Student: The target is a bacterial GST N-terminal domain-containing protein: MECLGPAEEPAKDHLALYYFDGCPFCVRVMRAIDTLRLNVELRNIYENREYLNELREVRGRTTVPVLRITSADGEDRWMPESADIVRYLQATYGQAAA

The starting antibody Fv is: VH: QVQLQESGPGLVKPSETLSLTCTVSGFSKTRYVDHWVRQAPGKGLEWLGVIDYDGFTIYNTPFTSRLTISVDTSKNQFSLKLSSVTAADTAVYYCARADSDSIAHWGQGTLVTVSS VL: EIVLTQSPDFQSVTPKEKVTITCRASQSVSISLHWYQQKPDQSPKLLIKHVSESVSGIPSRFSGSGSGTDFTLTINSLEAEDAATYYCQQSKKGISTFGQGTKLEIK

Predicted complex (target, then binder):
């Protein structure tokens, strides 16, 4: 009899924010990330053209901010609009004092 | 073609609140943000802050306690209030609109003098 | 705070010559650096955005270069109407600052 235990940690979404410096809409999201103390990969579209090209291929436009949410099973969600992103982060990772 | 015009009192007494309105005409074809920038006589440009049409603001650090920028999208206007003014706040005040992080559209500026 | 230091503060220049103005940032601003021209009693006018991107209606004699912390505005073959004050502006993280300005006068 053999016992193969997988690494049993809760599945966690990987968060990546497509942005550029100086974008006020991006700053709005970054402040929410900082307030919630979230671990979000920052992808500056002006520092790496691969990120810019990726946005264009997936979304048909290069507007930022865009939050890319990759689930543990590899599903991608691409969420535009700073207000929507902030709402999502607050709802998903925010903890109201109970 | 976007045009911006500052309006408000040209003379404000020390310790009072400086209040300006920028009226924007024309339509922006992209998302935009609106700025206030000032220039004391004979001096350089000083950025005050920015607002989007949802009312989200970023203020320059020295002004965070005195500055309020607000927007009224139904009137295509945004405004500046700077409290507790001194002679150091005497300047030409510009409103401006940007469709990115560079500022492409500027008002003609209005001089505000802080004097008793 | 990101401080932008321009050089020189003032320059007396001759028409037809090449003129360079530098802007140094106290920390990296990536490509979030822009150049403006301001003539006496006029509003600032955007000349160059994102270091080197051209702006519609701006003469081709104006160009920009640099990256990170060191940036240059170049006027190739100066014209008399280019007498003005020039400002760099950084916009990293949404909080902007301007350089102190460089004034160009015609000899």
């Amino acid at each position: 009899m053999e016992c193969l235990g997988p690494a049993e940690e809760p599945a966690k979404d990987h968060l990546a924010l497509y942005y550029f410096d100086g974008c006020p809409f991006c700053v709005r999201v970054m402040r929410a990330i900082d307030t919630l103390r979230l671990n979000v990969e920052l992808r500056n579209i002006y520092e790496n053209r691969e990120y810019l090209n990726e946005l264009r291929e997936v979304r048909g436009r290069t507007t930022v901010p865009v939050l890319r949410i990759t689930s543990a099973d590899g599903e991608d969600r691409w969420m535009p609009e700073s207000a929507d992103i902030v709402r999502y982060l607050q709802a998903t990772y925010g903890q109201a004092a109970a | 073609q976007v045009q911006l015009q500052e309006s408000g009192p040209g003379l404000v007494k020390p310790s009072e609140t400086l209040s300006l309105t920028c009226t924007v005409s024309g339509f922006s074809k992209t998302r935009y943000v609106d700025h206030w920038v000032r220039q004391a006589p004979g001096k350089g440009l000083e950025w005050l802050g920015v607002i989007d049409y949802d009312g989200f603001t970023i203020y320059n650090t020295p002004f965070t306690s005195r500055l309020t920028i607000s927007v009224d999208t139904s009137k295509n206007q945004f405004s500046l209030k700077l409290s507790s003014v001194t002679a150091a706040d005497t300047a030409v005040y510009y409103c401006a609109r940007a469709d990115s992080d560079s500022i492409a559209h500027w008002g003609q500026g209005t001089l505000v003098t802080v004097s008793s | 705070e990101i401080v932008l230091t321009q050089s020189p503060d003032f320059q007396s220049v001759t028409p037809k010559e090449k003129v360079t103005i530098t802007c140094r940032a106290s920390q990296s601003v990536s490509i979030s650096l822009h150049w403006y021209q301001q003539k006496p009693d006029q509003s600032p006018k955007l000349l160059i955005k994102h270091v080197s991107e051209s702006v519609s209606g701006i003469p081709s004699r104006f160009s920009g270069s640099g990256s990170g912390t060191d940036f240059t505005l170049t006027i190739n073959s100066l014209e008399a109407e280019d007498a003005a004050t020039y400002y760099c502006q950084q916009s990293k993280k949404g909080i902007s600052t301007f350089g102190q300005g460089t004034k160009l006068e015609i000899k």

Tutor: Every structure and outcome here comes from predicting and scoring complexes, not from measurement.

Student: Numbering sequentially along the heavy (HC) and light (LC) chains, what do HC D101Q and LC K92N do?

Tutor: HC D101, in CDR-H3, rests against target F20 and G22, and LC K92, in CDR-L3, against target D21. The variant ranks worse than the start, which remains the working design. It cannot be placed reliably, so contacts offer no explanation.

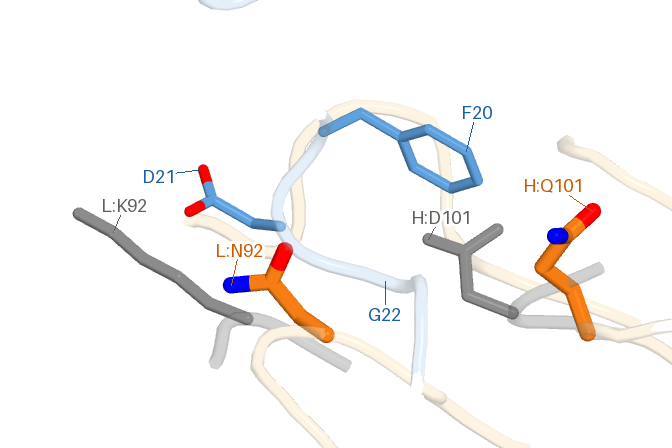
HC D101Q and LC K92N near target F20, D21 and G22, with old side chains gray, new ones orange and target residues blue. Dashes in these pictures mark polar contacts in a single prediction; the text counts only contacts that most of the models share.

Student: What about HC R31F with LC G94S?

Tutor: HC R31, in CDR-H1, touches target F25, hydrogen-bonds to the V64 backbone and forms a salt bridge with E81. LC G94 grazes target G22 and V27. This pair underperforms in silico and has no dependable pose. Losing arginine's polar bonds may matter, but neither substitution is isolated.

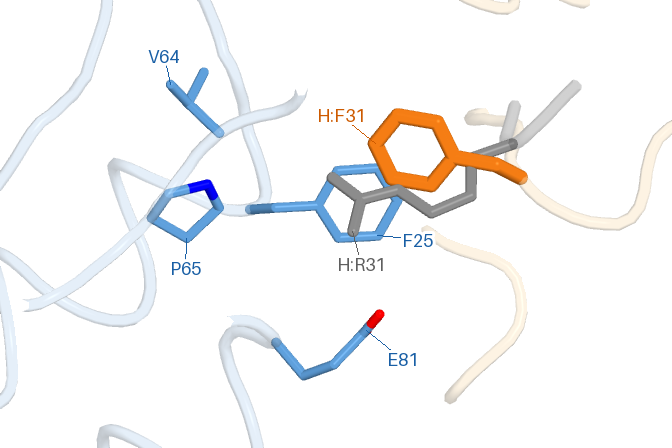
HC R31F, overlaid on the earlier pose, near target F25, V64, P65 and E81.

Student: And HC D52N with HC F56L, both in CDR-H2?

Tutor: HC D52 skims target F25 and R28, while HC F56 lies against the target's helical V27, R28 and R31. The variant is inferior by the score, and its placement is too uncertain to show why.

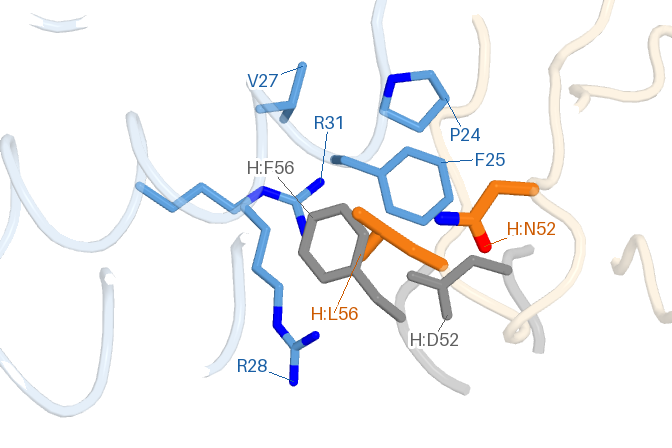
HC F56L and HC D52N beside target P24, F25, V27, R28 and R31.

Student: Suppose HC F56L comes with LC S30N instead?

Tutor: HC F56 covers that same helix, and LC S30, in CDR-L1, just reaches target D21. This comes out behind in the prediction, again without a trustworthy pose. The shared loss of the aromatic ring is a suspect, though unproven.

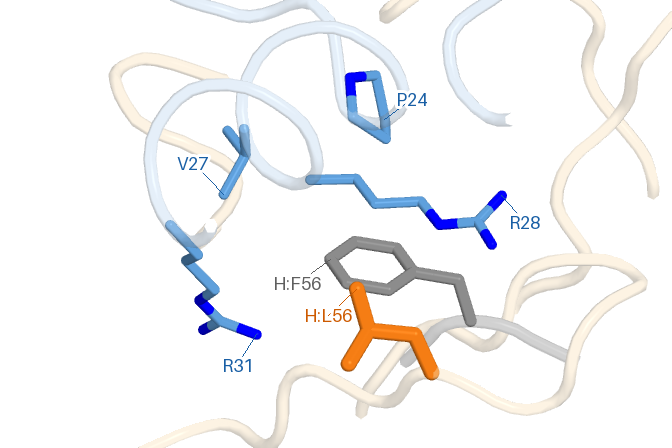
HC F56L with target P24, V27, R28 and R31.

Student: How do HC Y53S and LC I31V fare?

Tutor: HC Y53, in CDR-H2, has no consistent target contact, and LC I31, in CDR-L1, leans on target Y46. The variant ranks better and becomes the working design. LC V31 keeps that contact, and HC S53 brushes target F25. HC F56 gains target P24, while HC S100 gains target F20 and Y46. Smaller side chains may let the loops settle closer, though either substitution could be responsible.

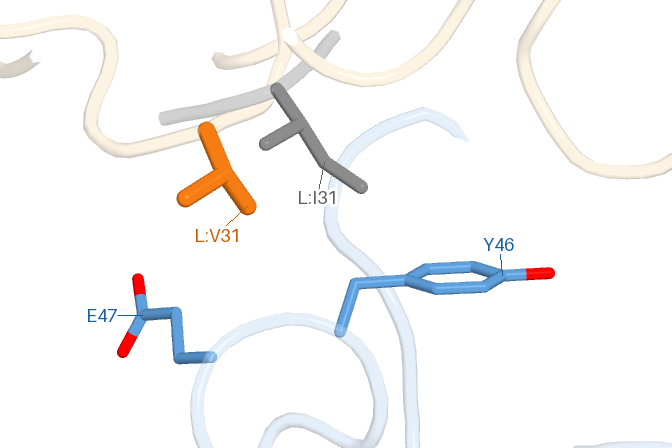
LC I31V beside target Y46 and E47.

Student: What happens with HC D52A and LC E53Q?

Tutor: HC D52 now sits against target P24 and F25, and LC E53, in CDR-L2, lightly touches target Y46. The pair outperforms the working design in silico and is carried forward. HC A52 retains target F25, LC Q53 has no steady partner, and HC I58 gains target P24. Plausibly, this nonpolar patch prefers alanine to a carboxylate, which is costly to strip of water, but the light-chain change may contribute.

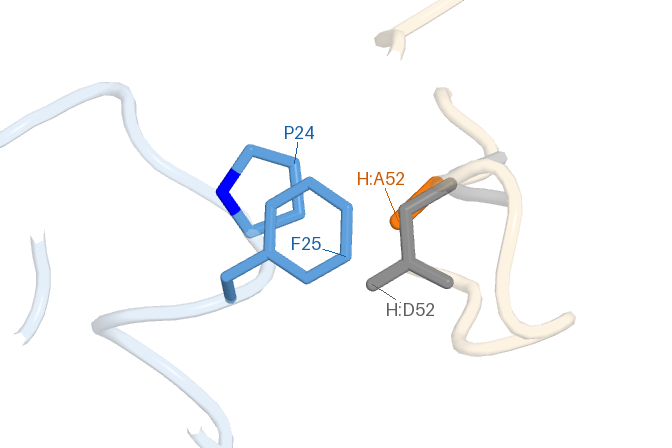
HC D52A next to target P24 and F25.

Student: And HC V50I alone?

Tutor: HC V50, in CDR-H2, contacts target P24. The variant is expected to be a weaker binder. Isoleucine meets the same proline, so the contacts leave this unexplained; perhaps the extra carbon crowds it.

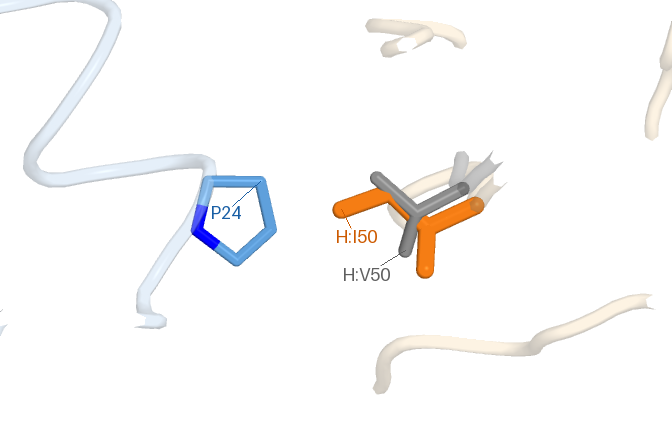
HC V50I beside target P24.

Student: What does HC D101G do?

Tutor: The aspartate lies against target F20 and G22. The variant ranks about level, and the working design stays. Glycine only grazes target F20, which HC S100 also lets go, suggesting these contacts are dispensable here.

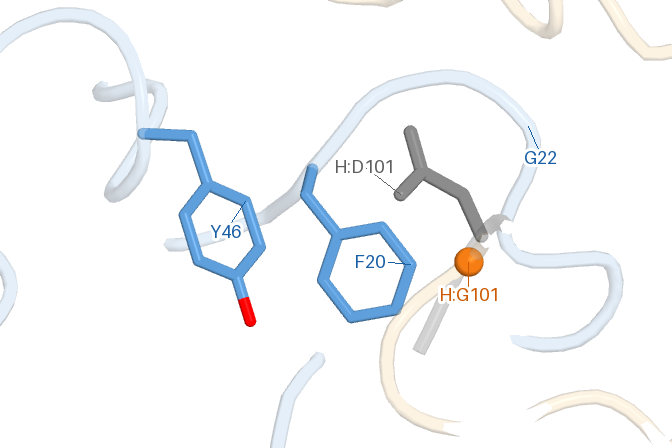
HC D101G with target F20, G22 and Y46.

Student: How about HC R31V with LC K92N?

Tutor: HC R31 touches target F25 and hydrogen-bonds to the V64 backbone, while LC K92 forms a salt bridge with target D21. In the prediction, this pair comes out behind. Valine keeps only target F25, and asparagine scarcely reaches target D21. Either lost polar bond could account for it.

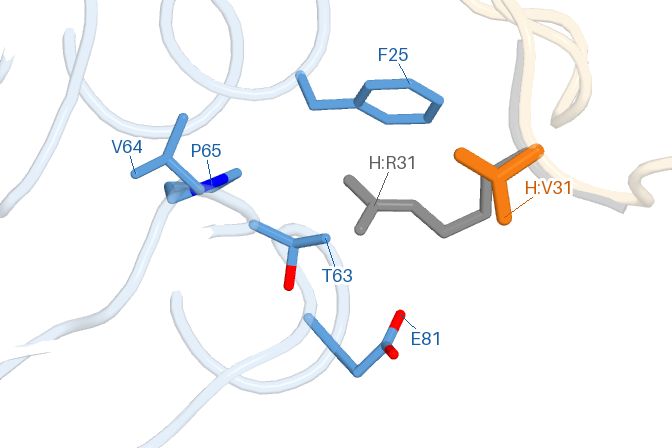
HC R31V among target F25, T63, V64, P65 and E81.

Student: And HC A52D with HC S100K?

Tutor: HC A52 meets target F25, and HC S100, in CDR-H3, meets target F20 and Y46. By the score, the variant is inferior. Aspartate touches target P24 and F25, lysine keeps F20 but loses Y46, and HC D54 slips off target F25. Returning a charge to the nonpolar patch may hurt, although so may the lysine.

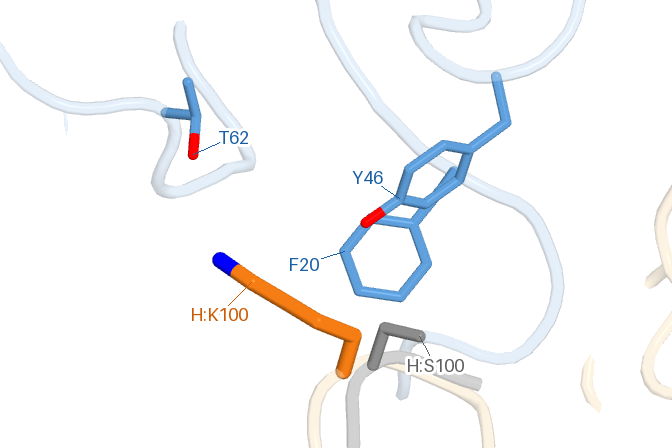
HC S100K near target F20, Y46 and T62.

Student: What comes of LC G94A?

Tutor: This CDR-L3 glycine makes glancing contact with target D21 and V27. The score is essentially unchanged, so glycine stays. Alanine skims target V27, and LC K92 gains a salt bridge to target E47 with no evident benefit. A methyl group seems tolerated.

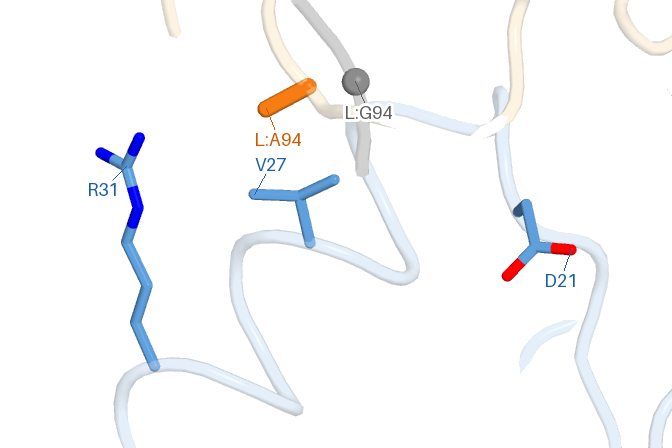
LC G94A with target D21, V27 and R31.

Student: What about HC S53M?

Tutor: The serine brushes target F25. This variant ranks worse. Methionine finds no stable contact, HC F56 loses target V27 and R31, and HC S100 loses target F20. Bulk here may displace neighboring residues, which fits the earlier gain in the variant that removes tyrosine.

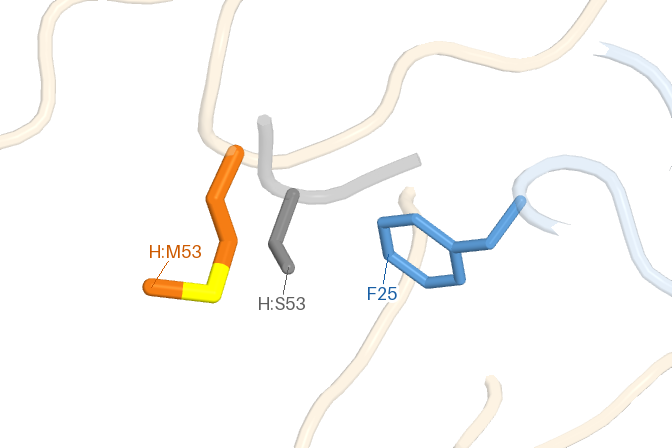
HC S53M near target F25.

Student: And HC S100Q with HC S102A?

Tutor: HC S100 touches target F20 and Y46, whereas HC S102 has no regular partner. The prediction is roughly a tie, and neither is kept. Glutamine holds those contacts and adds a hydrogen bond to target Y46, while alanine stays unengaged. The new bond may merely replace one with water.

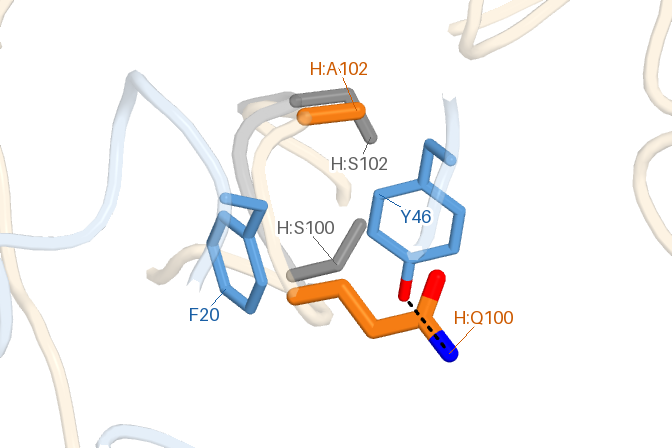
HC S100Q and HC S102A with target F20 and Y46.

Student: How does HC A98M do?

Tutor: This CDR-H3 alanine makes no lasting target contact. The variant is superior by the score and becomes the working design. Methionine reaches target F20, and its flexible, nonpolar chain probably suits that ring. Nearby, HC D101 trades target G22 for packing and a hydrogen bond with Y46, LC S32 settles against target D21, and HC S100 releases target F20 and Y46. This rearrangement may contribute too.

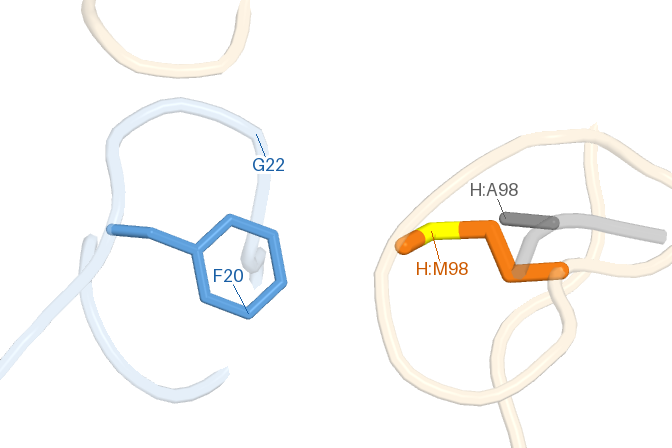
HC A98M beside target F20 and G22.

Student: What of LC S32Y with LC S91G?

Tutor: LC S32, in CDR-L1, touches and hydrogen-bonds to target D21. LC S91, in CDR-L3, bonds backbone to backbone with target G22. In silico, the pair underperforms. Glycine preserves the backbone bond, but tyrosine lies on target D21 and G22 without serine's hydrogen bond. LC V31, Q53 and K92 lose their packing on target E47, Y46 and D21, respectively. The ring may push the light chain away, or glycine may loosen its loop.

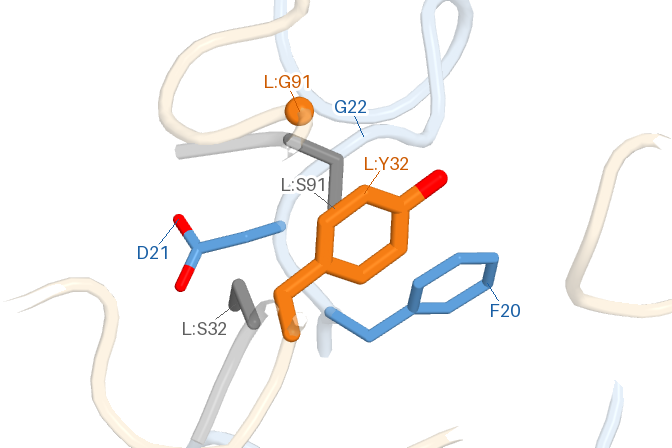
LC S32Y and LC S91G near target F20, D21 and G22.

Student: And HC F56Q?

Tutor: The phenylalanine spans target P24, V27, R28 and R31. A weaker binder is expected. Glutamine hydrogen-bonds to the backbone of target P24 and R28, but packs only against R28. Broad nonpolar coverage appears more valuable here, in keeping with both leucine variants.

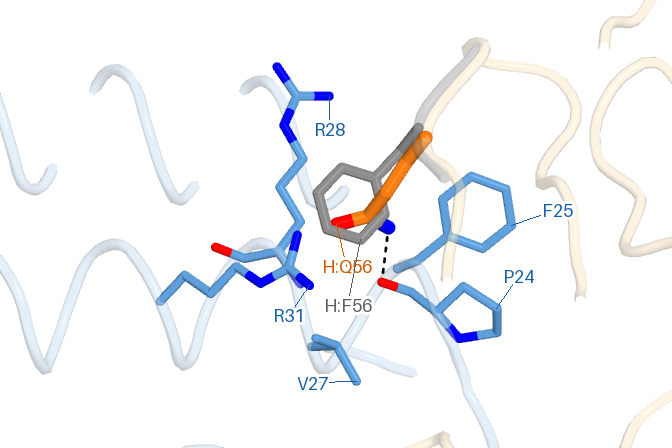
HC F56Q beside target P24, F25, V27, R28 and R31.

Student: Which design is best overall?

Tutor: The one carrying HC D52A, Y53S and A98M with LC I31V and E53Q. It ranks far better than the start, though its interface is predicted with only moderate confidence.

Its sequence is: VH: QVQLQESGPGLVKPSETLSLTCTVSGFSKTRYVDHWVRQAPGKGLEWLGVIASDGFTIYNTPFTSRLTISVDTSKNQFSLKLSSVTAADTAVYYCARMDSDSIAHWGQGTLVTVSS VL: EIVLTQSPDFQSVTPKEKVTITCRASQSVSVSLHWYQQKPDQSPKLLIKHVSQSVSGIPSRFSGSGSGTDFTLTINSLEAEDAATYYCQQSKKGISTFGQGTKLEIK

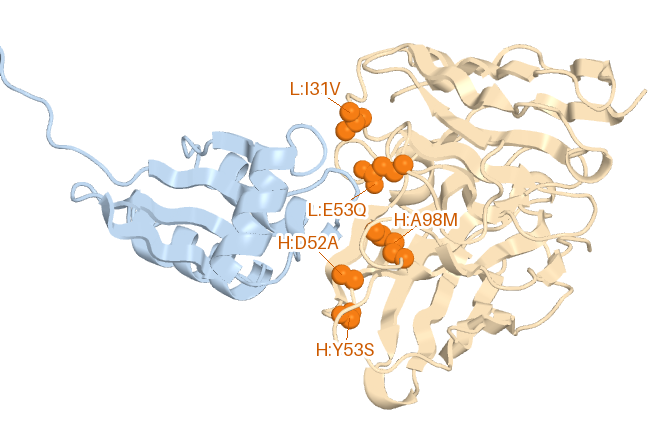
The final complex, with the target pale blue, the binder pale orange and side chains that differ from the start as orange spheres.

Student: So what does this target want from a binder?

Tutor: The predictions favor close-fitting nonpolar cover over target P24, F25 and V27: an aromatic ring at HC 56, valines at HC 33 and 50, isoleucine at HC 58 and probably alanine at HC 52. Alongside, HC D54 pairs with target R28, and HC R31 rests on target F25. Target F20 suits a long hydrophobic side chain at HC 98, while target Y46 is surrounded by HC D101 and LC V31, H50 and Q53.

The target's acidic loop residues are modelled with polar partners: LC S32 and K92 for target D21, and LC S30 for target E47. The backbones of LC S91 and G94 bond to those of target G22 and D21.

The predictions argue against extra bulk at HC 50 or 53 and against giving up the ring at HC 56. Less certainly, since those substitutions come in pairs, they disfavor aspartate at HC 52, tyrosine at LC 32, and replacing HC R31 or LC K92. An added hydrogen bond or salt bridge does not by itself ensure a better predicted interface.